# Nanobody swaps against Staphylococcus aureus acylphosphatase

Target acylphosphatase: MRHIHLQVFGRVQGVGFRYFTQRIAMNYNIVGTVQNVDDYVEIYAQGDDADIERFIQGVIEGASPASNVTSHQLEELELNQKLSDFRSI

Starting nanobody: QVQLQESGGGLVQAGGSLRLSCAASGFIFSNAIMGWYRQAPGKEREFVAAITSGGTTPYADSVKGRFTISRDNAKNTVYLQMNSLKPEDTAVYYCAAGVITPYGVSHYWGQGTQVTVSS

This is the structural model for those sequences.
């Protein structure tokens, strides 16, 4: 089980990115949030080790069809047992 | 092989309505998130609407209340009902699919259909 903070940079806003990220999260049983912050997308995600890796890969390769991720920052966090769904904010 | 085929574009007067269709093949449609994007001359392709397998329908702010996305899983088809059309809605409209694979989400585009809204 891993809990992460992921910031994604590039053409990631106005391209449906948050909604496709939420779909990827539902497919892999990921809980957390996604939101637009300034000119990047901020993601908090928690799930099983294999699922988190698949989620991260799906997002950084470009979660939505029109997106282009040019860089990202990933940080590990302590587990948060209060998380129960994946929300687009 | 994945195919997305748009239809229903054309010329319409401002205030009018148009319904776009996108027939899909080559993937498990019920597992895909389907969407519509548009590209006006000289602009980047922008998000219009999406529909998830669970039925959630996010819209771009510029089209909320005027456009409705829907899907018919039995026909492998997604629709975009466009009402109260404005000249700024003029663009090539593209159907898009986000298809879940063991390695993540693969993205596919249709060829596009022209929508022209005259004043």
């Amino acid at each position: 089980m891993r809990h992460i903070h992921l910031q994604v940079f590039g053409r990631v806003q106005g391209v449906g990115f948050r909604y496709f990220t939420q779909r990827i999260a539902m497919n892999y049983n990921i809980v957390g949030t996604v939101q637009n912050v300034d000119d990047y997308v901020e993601i908090y995600a928690q799930g099983d080790d294999a699922d988190i890796e698949r989620f991260i890969q799906g997002v950084i390769e470009g979660a939505s069809p029109a997106s282009n991720v040019t860089s990202h920052q990933l940080e590990e966090l302590e587990l948060n047992q209060k998380l129960s769904d994946f929300r687009s904010i | 092989q994945v195919q997305l085929q748009e239809s229903g574009g054309g010329l319409v007067q401002a205030g009018g309505s148009l319904r776009l269709s996108c027939a899909a093949s080559g993937f498990i449609f019920s597992n895909a998130i389907m969407g519509w994007y548009r590209q006006a001359p000289g602009k980047e392709r922008e998000f219009v609407a999406a529909i998830t397998s669970g039925g959630t329908t996010p819209y771009a702010d510029s089209v909320k209340g005027r456009f409705t996305i829907s899907r018919d899983n039995a026909k492998n088809t997604v629709y975009l009902q466009m009402n109260s059309l404005k000249p700024e809605d003029t663009a090539v409209y593209y159907c898009a699919a986000g298809v879940i694979t063991p390695y993540g989400v693969s993205h596919y585009w249709g060829q596009g259909t022209q929508v022209t809204v005259s004043s």

The site combined a helical face of the target, including Y19, F20, R23, I24 and N27, with loops bearing R11, G14 to G16 and A63 to A66. The starting nanobody met the helical face mainly through its CDRs and the loops mainly through its framework. Numbering is sequential along each chain and follows no antibody scheme.

All structures and all gains, losses and ties were computed, not measured. Each candidate was compared with the template, the best design up to that point.

## G to Q at position 98, Y to S at position 103

The modelled interface improved greatly, and this candidate became the template. In CDR3, G98 had only grazed target F20, whereas Q98 packed against the ring and hydrogen-bonded to the backbone of target A63. Glutamine suits such a spot, offering a hydrocarbon stem and a polar tip. Binder I100 also gained packing on target I24 and Y28. Position 103 made no lasting contact either way, so Q98 was the likelier cause, though it was not tested alone.

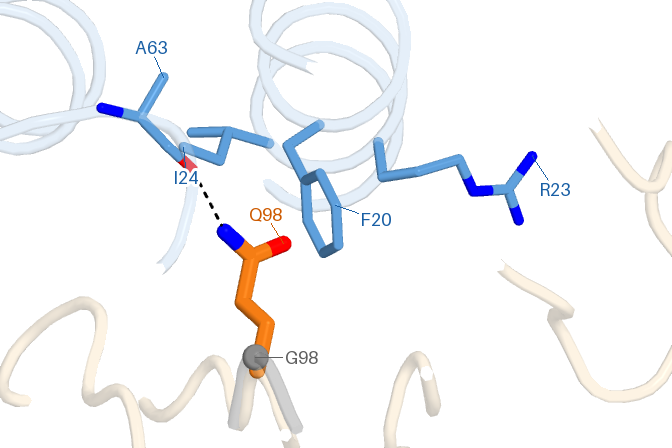
G to Q at position 98 beside target F20, R23, I24 and A63, with the old side chain gray, the new one orange and target residues blue. These views use one predicted model apiece and draw its polar contacts as dashes; the description keeps to bonds found in a majority of the models.

## T to S at position 56, P to D at position 58, G to R at position 104

Predicted binding was improved, and all three swaps were kept. In CDR2, position 56 retained its backbone hydrogen bond to target Y19, and position 58 still rested against that residue. Position 104 in CDR3 only brushed target Y28 before and after. These contacts did not explain the gain.

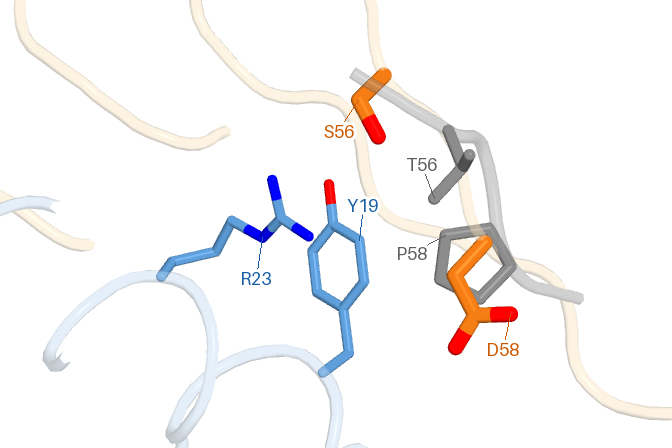
P to D at position 58 and T to S at position 56, with target Y19 and R23.

## Q to Y at position 98, I to N at position 100

This candidate ranked far worse and was dropped. Y98 lay against target F20 and I24 but lacked the hydrogen bond to A63. I100 had covered target I24, N27 and Y28, while the polar N100 hardly reached the latter two. Binder T101 and V105 lost contacts too, suggesting that the pair loosened CDR3 as a whole.

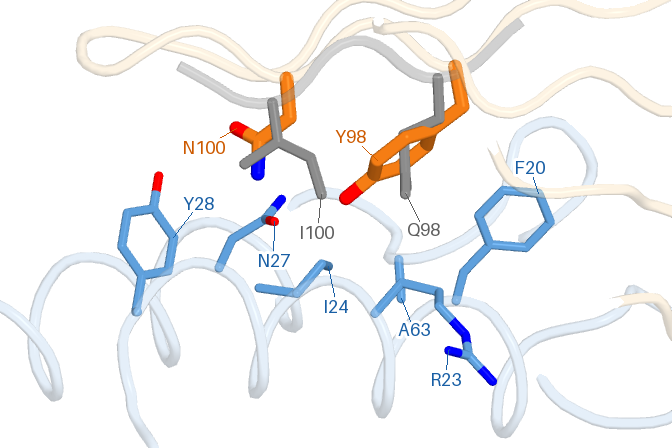
Q to Y at position 98 and I to N at position 100, with target F20, I24, N27, Y28 and A63.

## P to M at position 102

Predicted binding was essentially unchanged, so the template stood. P102 in CDR3 had skimmed target Y28 and R54, and M102 made a backbone hydrogen bond to R54. Such a bond needs no particular side chain, which may be why methionine added little.

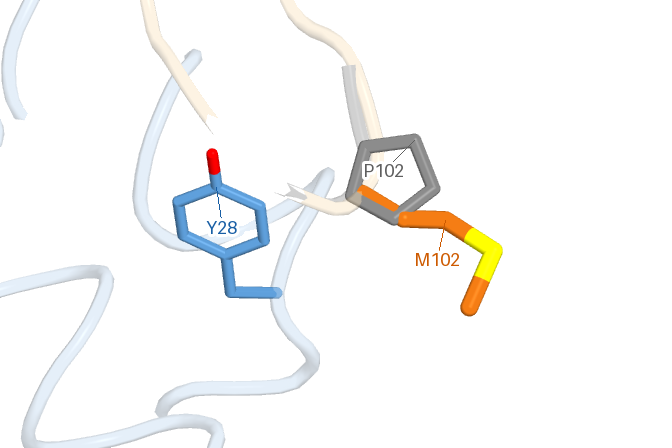
P to M at position 102, near target Y28.

## I to R at position 51

This single swap ranked better and was carried forward. Both residues made only glancing contact with target Y19, but binder S56 gained a second hydrogen bond to it. The arginine may have acted indirectly, by adjusting how CDR2 sat.

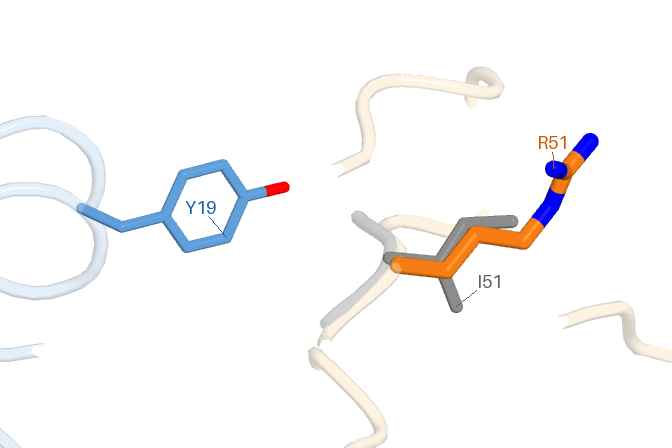
I to R at position 51, near target Y19.

## S to Y at position 56, P to I at position 102

The candidate ranked about level with the template, and neither swap was kept. Y56 held the backbone bond to target Y19 but traded serine's second hydrogen bond for packing on target R23. I102 made the same backbone bond to target R54 that proline made in this template. Elsewhere, new contacts with Y19 may have offset the loss of binder I100's packing on target Y28.

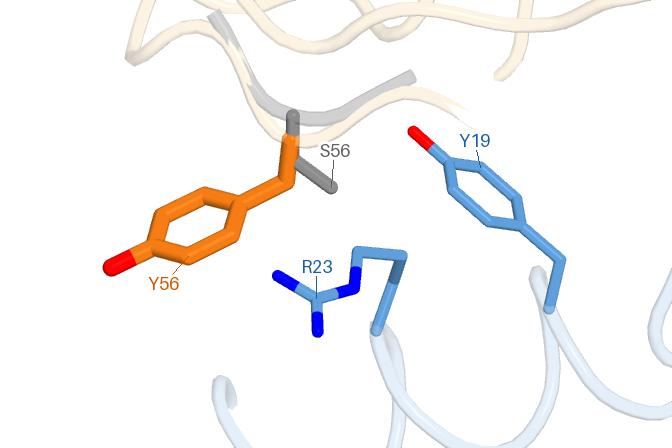
S to Y at position 56, with target Y19 and R23.

## I to L at position 33, Q to M at position 98

The modelled interface deteriorated, and the template stayed. In CDR1, L33 added target Y19 to the F20 and R23 contacts of isoleucine. M98 spread over target F20, R23 and I24 but gave up the hydrogen bond to A63. Extra packing apparently could not replace that bond, although the leucine may have shared the blame.

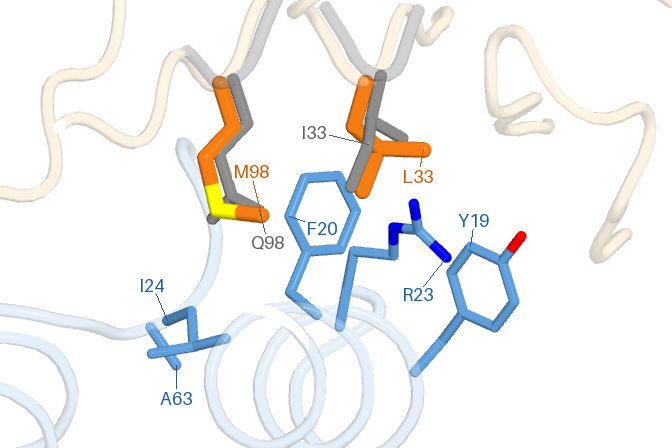
Q to M at position 98 and I to L at position 33, with target Y19, F20, R23, I24 and A63.

## I to E at position 33, H to A at position 107

Predicted binding was sharply reduced, and both swaps were discarded. E33 kept its packing and even formed a salt bridge with target R23. In CDR3, A107 still touched target P65 but no longer S64, and binder S56 lost both hydrogen bonds to target Y19. Those losses, or the cost of placing a charge against the nonpolar target F20, could have outweighed the salt bridge.

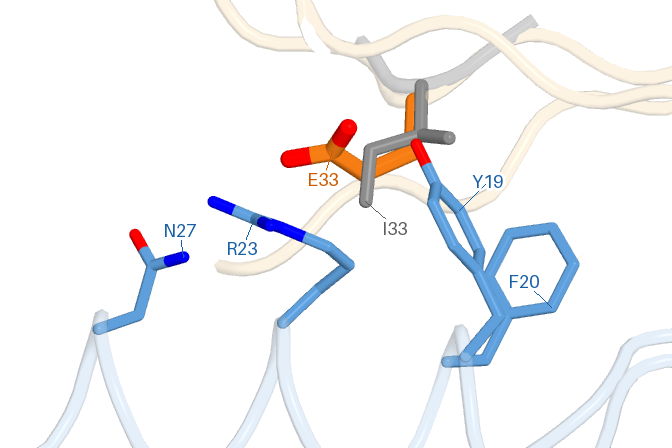
I to E at position 33, with target Y19, F20, R23 and N27.

## P to S at position 102

The ranking hardly moved, and proline stayed. Serine made the same backbone hydrogen bond to target R54, again suggesting that the side chain mattered little here.

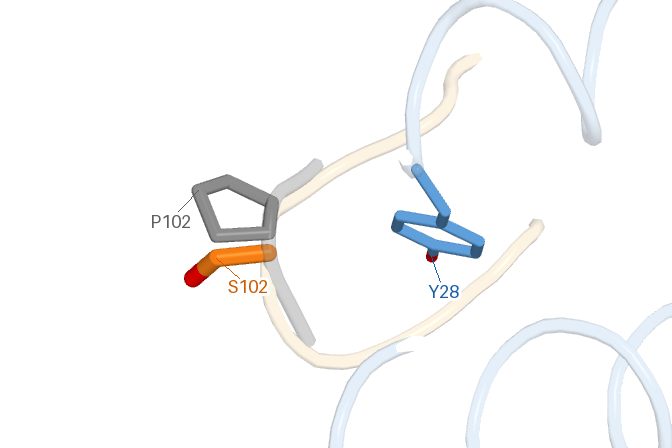
P to S at position 102, near target Y28.

## I to T at position 33, S to G at position 53

The modelled interface improved, giving a new template. The smaller T33 stayed on target F20 and released R23, which binder I100 picked up. Position 53 had no stable target contact as either residue, though glycine may have eased the CDR2 backbone. The two effects were not separated.

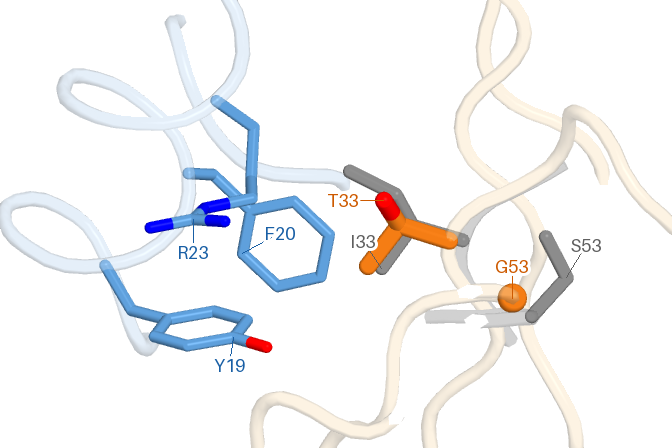
I to T at position 33 and S to G at position 53, with target Y19, F20 and R23.

## T to V at position 33, S to T at position 56

Predicted binding was about the same, and the template was retained. V33 reached target Y19 and R23 as well as F20, while binder I100 lost R23. T56 kept only the backbone bond to Y19. The gains and losses may have cancelled.

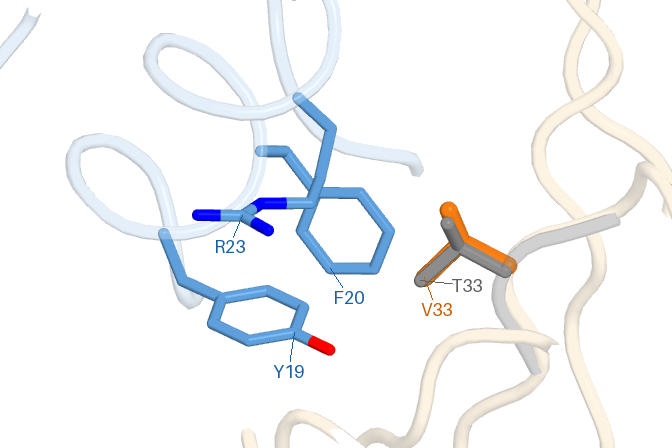
T to V at position 33, with target Y19, F20 and R23.

## V to L at position 105

This candidate roughly tied with the template and was not adopted. In CDR3, V105 had contacted target I24 and Y28, whereas leucine met only I24. Backbone bonds from binder T101 and P102 also disappeared, so the contacts did not account for the tie.

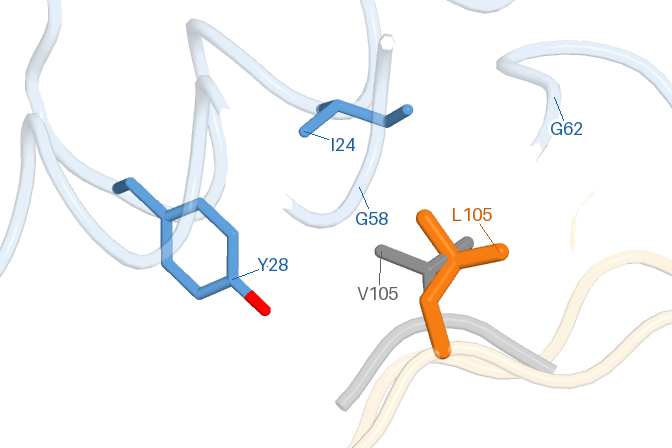
V to L at position 105, with target I24, Y28, G58 and G62.

## T to I at position 33, D to P at position 58

Restoring these two starting residues reduced predicted binding, and the template stood. I33 regained target R23 as binder I100 lost it, and P58 lay against target Y19 as aspartate had. Binder S56 lost its second bond to Y19 and P102 its bond to target R54, which may have contributed.

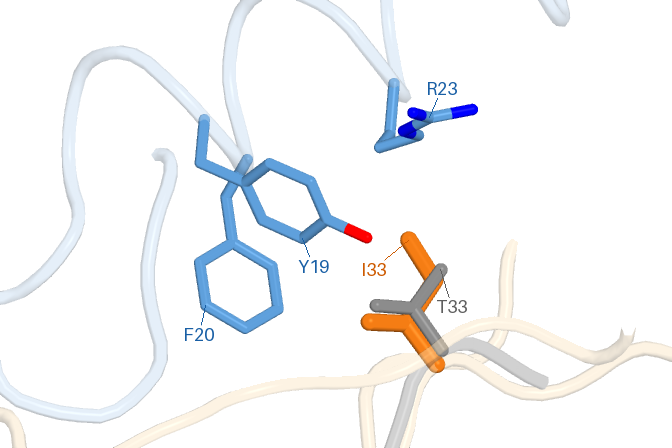
T to I at position 33, with target Y19, F20 and R23.

## R to I at position 51, D to P at position 58

The pair ranked worse and was set aside. Neither position changed its own contact with target Y19, but binder S56 again lost its second hydrogen bond, and I100 left target R23. This fitted an indirect role for R51, without excluding one for D58.

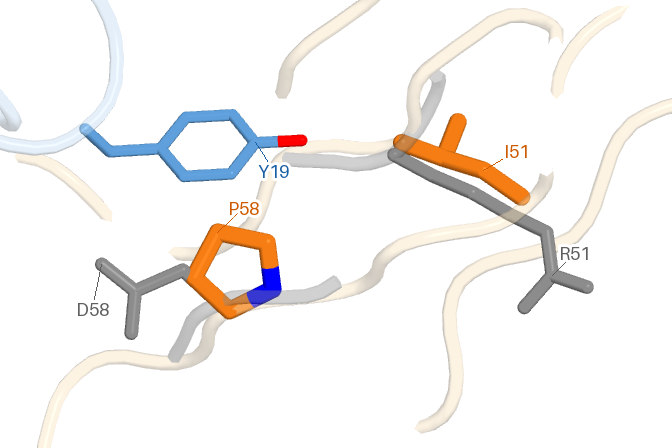
D to P at position 58 and R to I at position 51, with target Y19.

## The resulting design and what the target favors

The best design was the template formed by the swaps to T33 and G53, which also carried R51, S56, D58, Q98, S103 and R104. It ranked far better than the start, with a confidently predicted interface.

Final nanobody: QVQLQESGGGLVQAGGSLRLSCAASGFIFSNATMGWYRQAPGKEREFVAARTGGGSTDYADSVKGRFTISRDNAKNTVYLQMNSLKPEDTAVYYCAAQVITPSRVSHYWGQGTQVTVSS

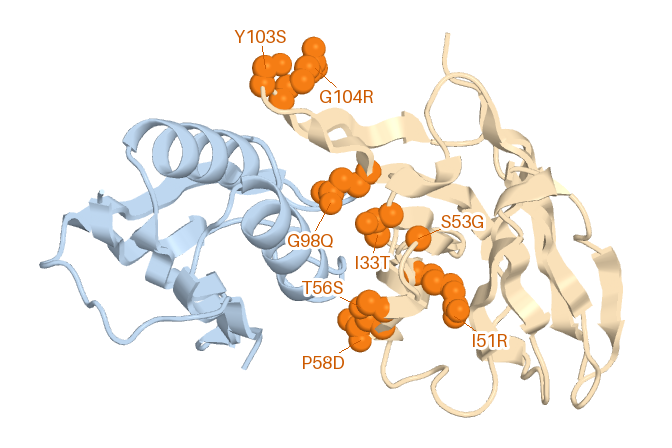
The final complex, with the target pale blue, the binder pale orange and side chains that differ from the start as orange spheres.

In the model, binder framework residues Y37, F47 and W109 packed on the target's loops, and E44 formed a salt bridge with target R11. None of these was varied.

The predictions favored glutamine at binder position 98, able both to cover target F20 and to bond to the A63 backbone. They favored aliphatic side chains at 100 and 105 over target I24 and Y28, histidine at 107 against S64 and P65, and a small, uncharged threonine or valine at 33. Around target Y19, they preferred binder R51, S56 and D58 together, while position 102 tolerated every residue tried.

The changes to avoid, each seen only in paired swaps, were tyrosine or methionine at 98, asparagine at 100, alanine at 107, glutamate or leucine at 33, and a return to proline at 58. Added packing or a new salt bridge did not improve predicted binding in candidates that also lost hydrogen bonds to target A63 or Y19.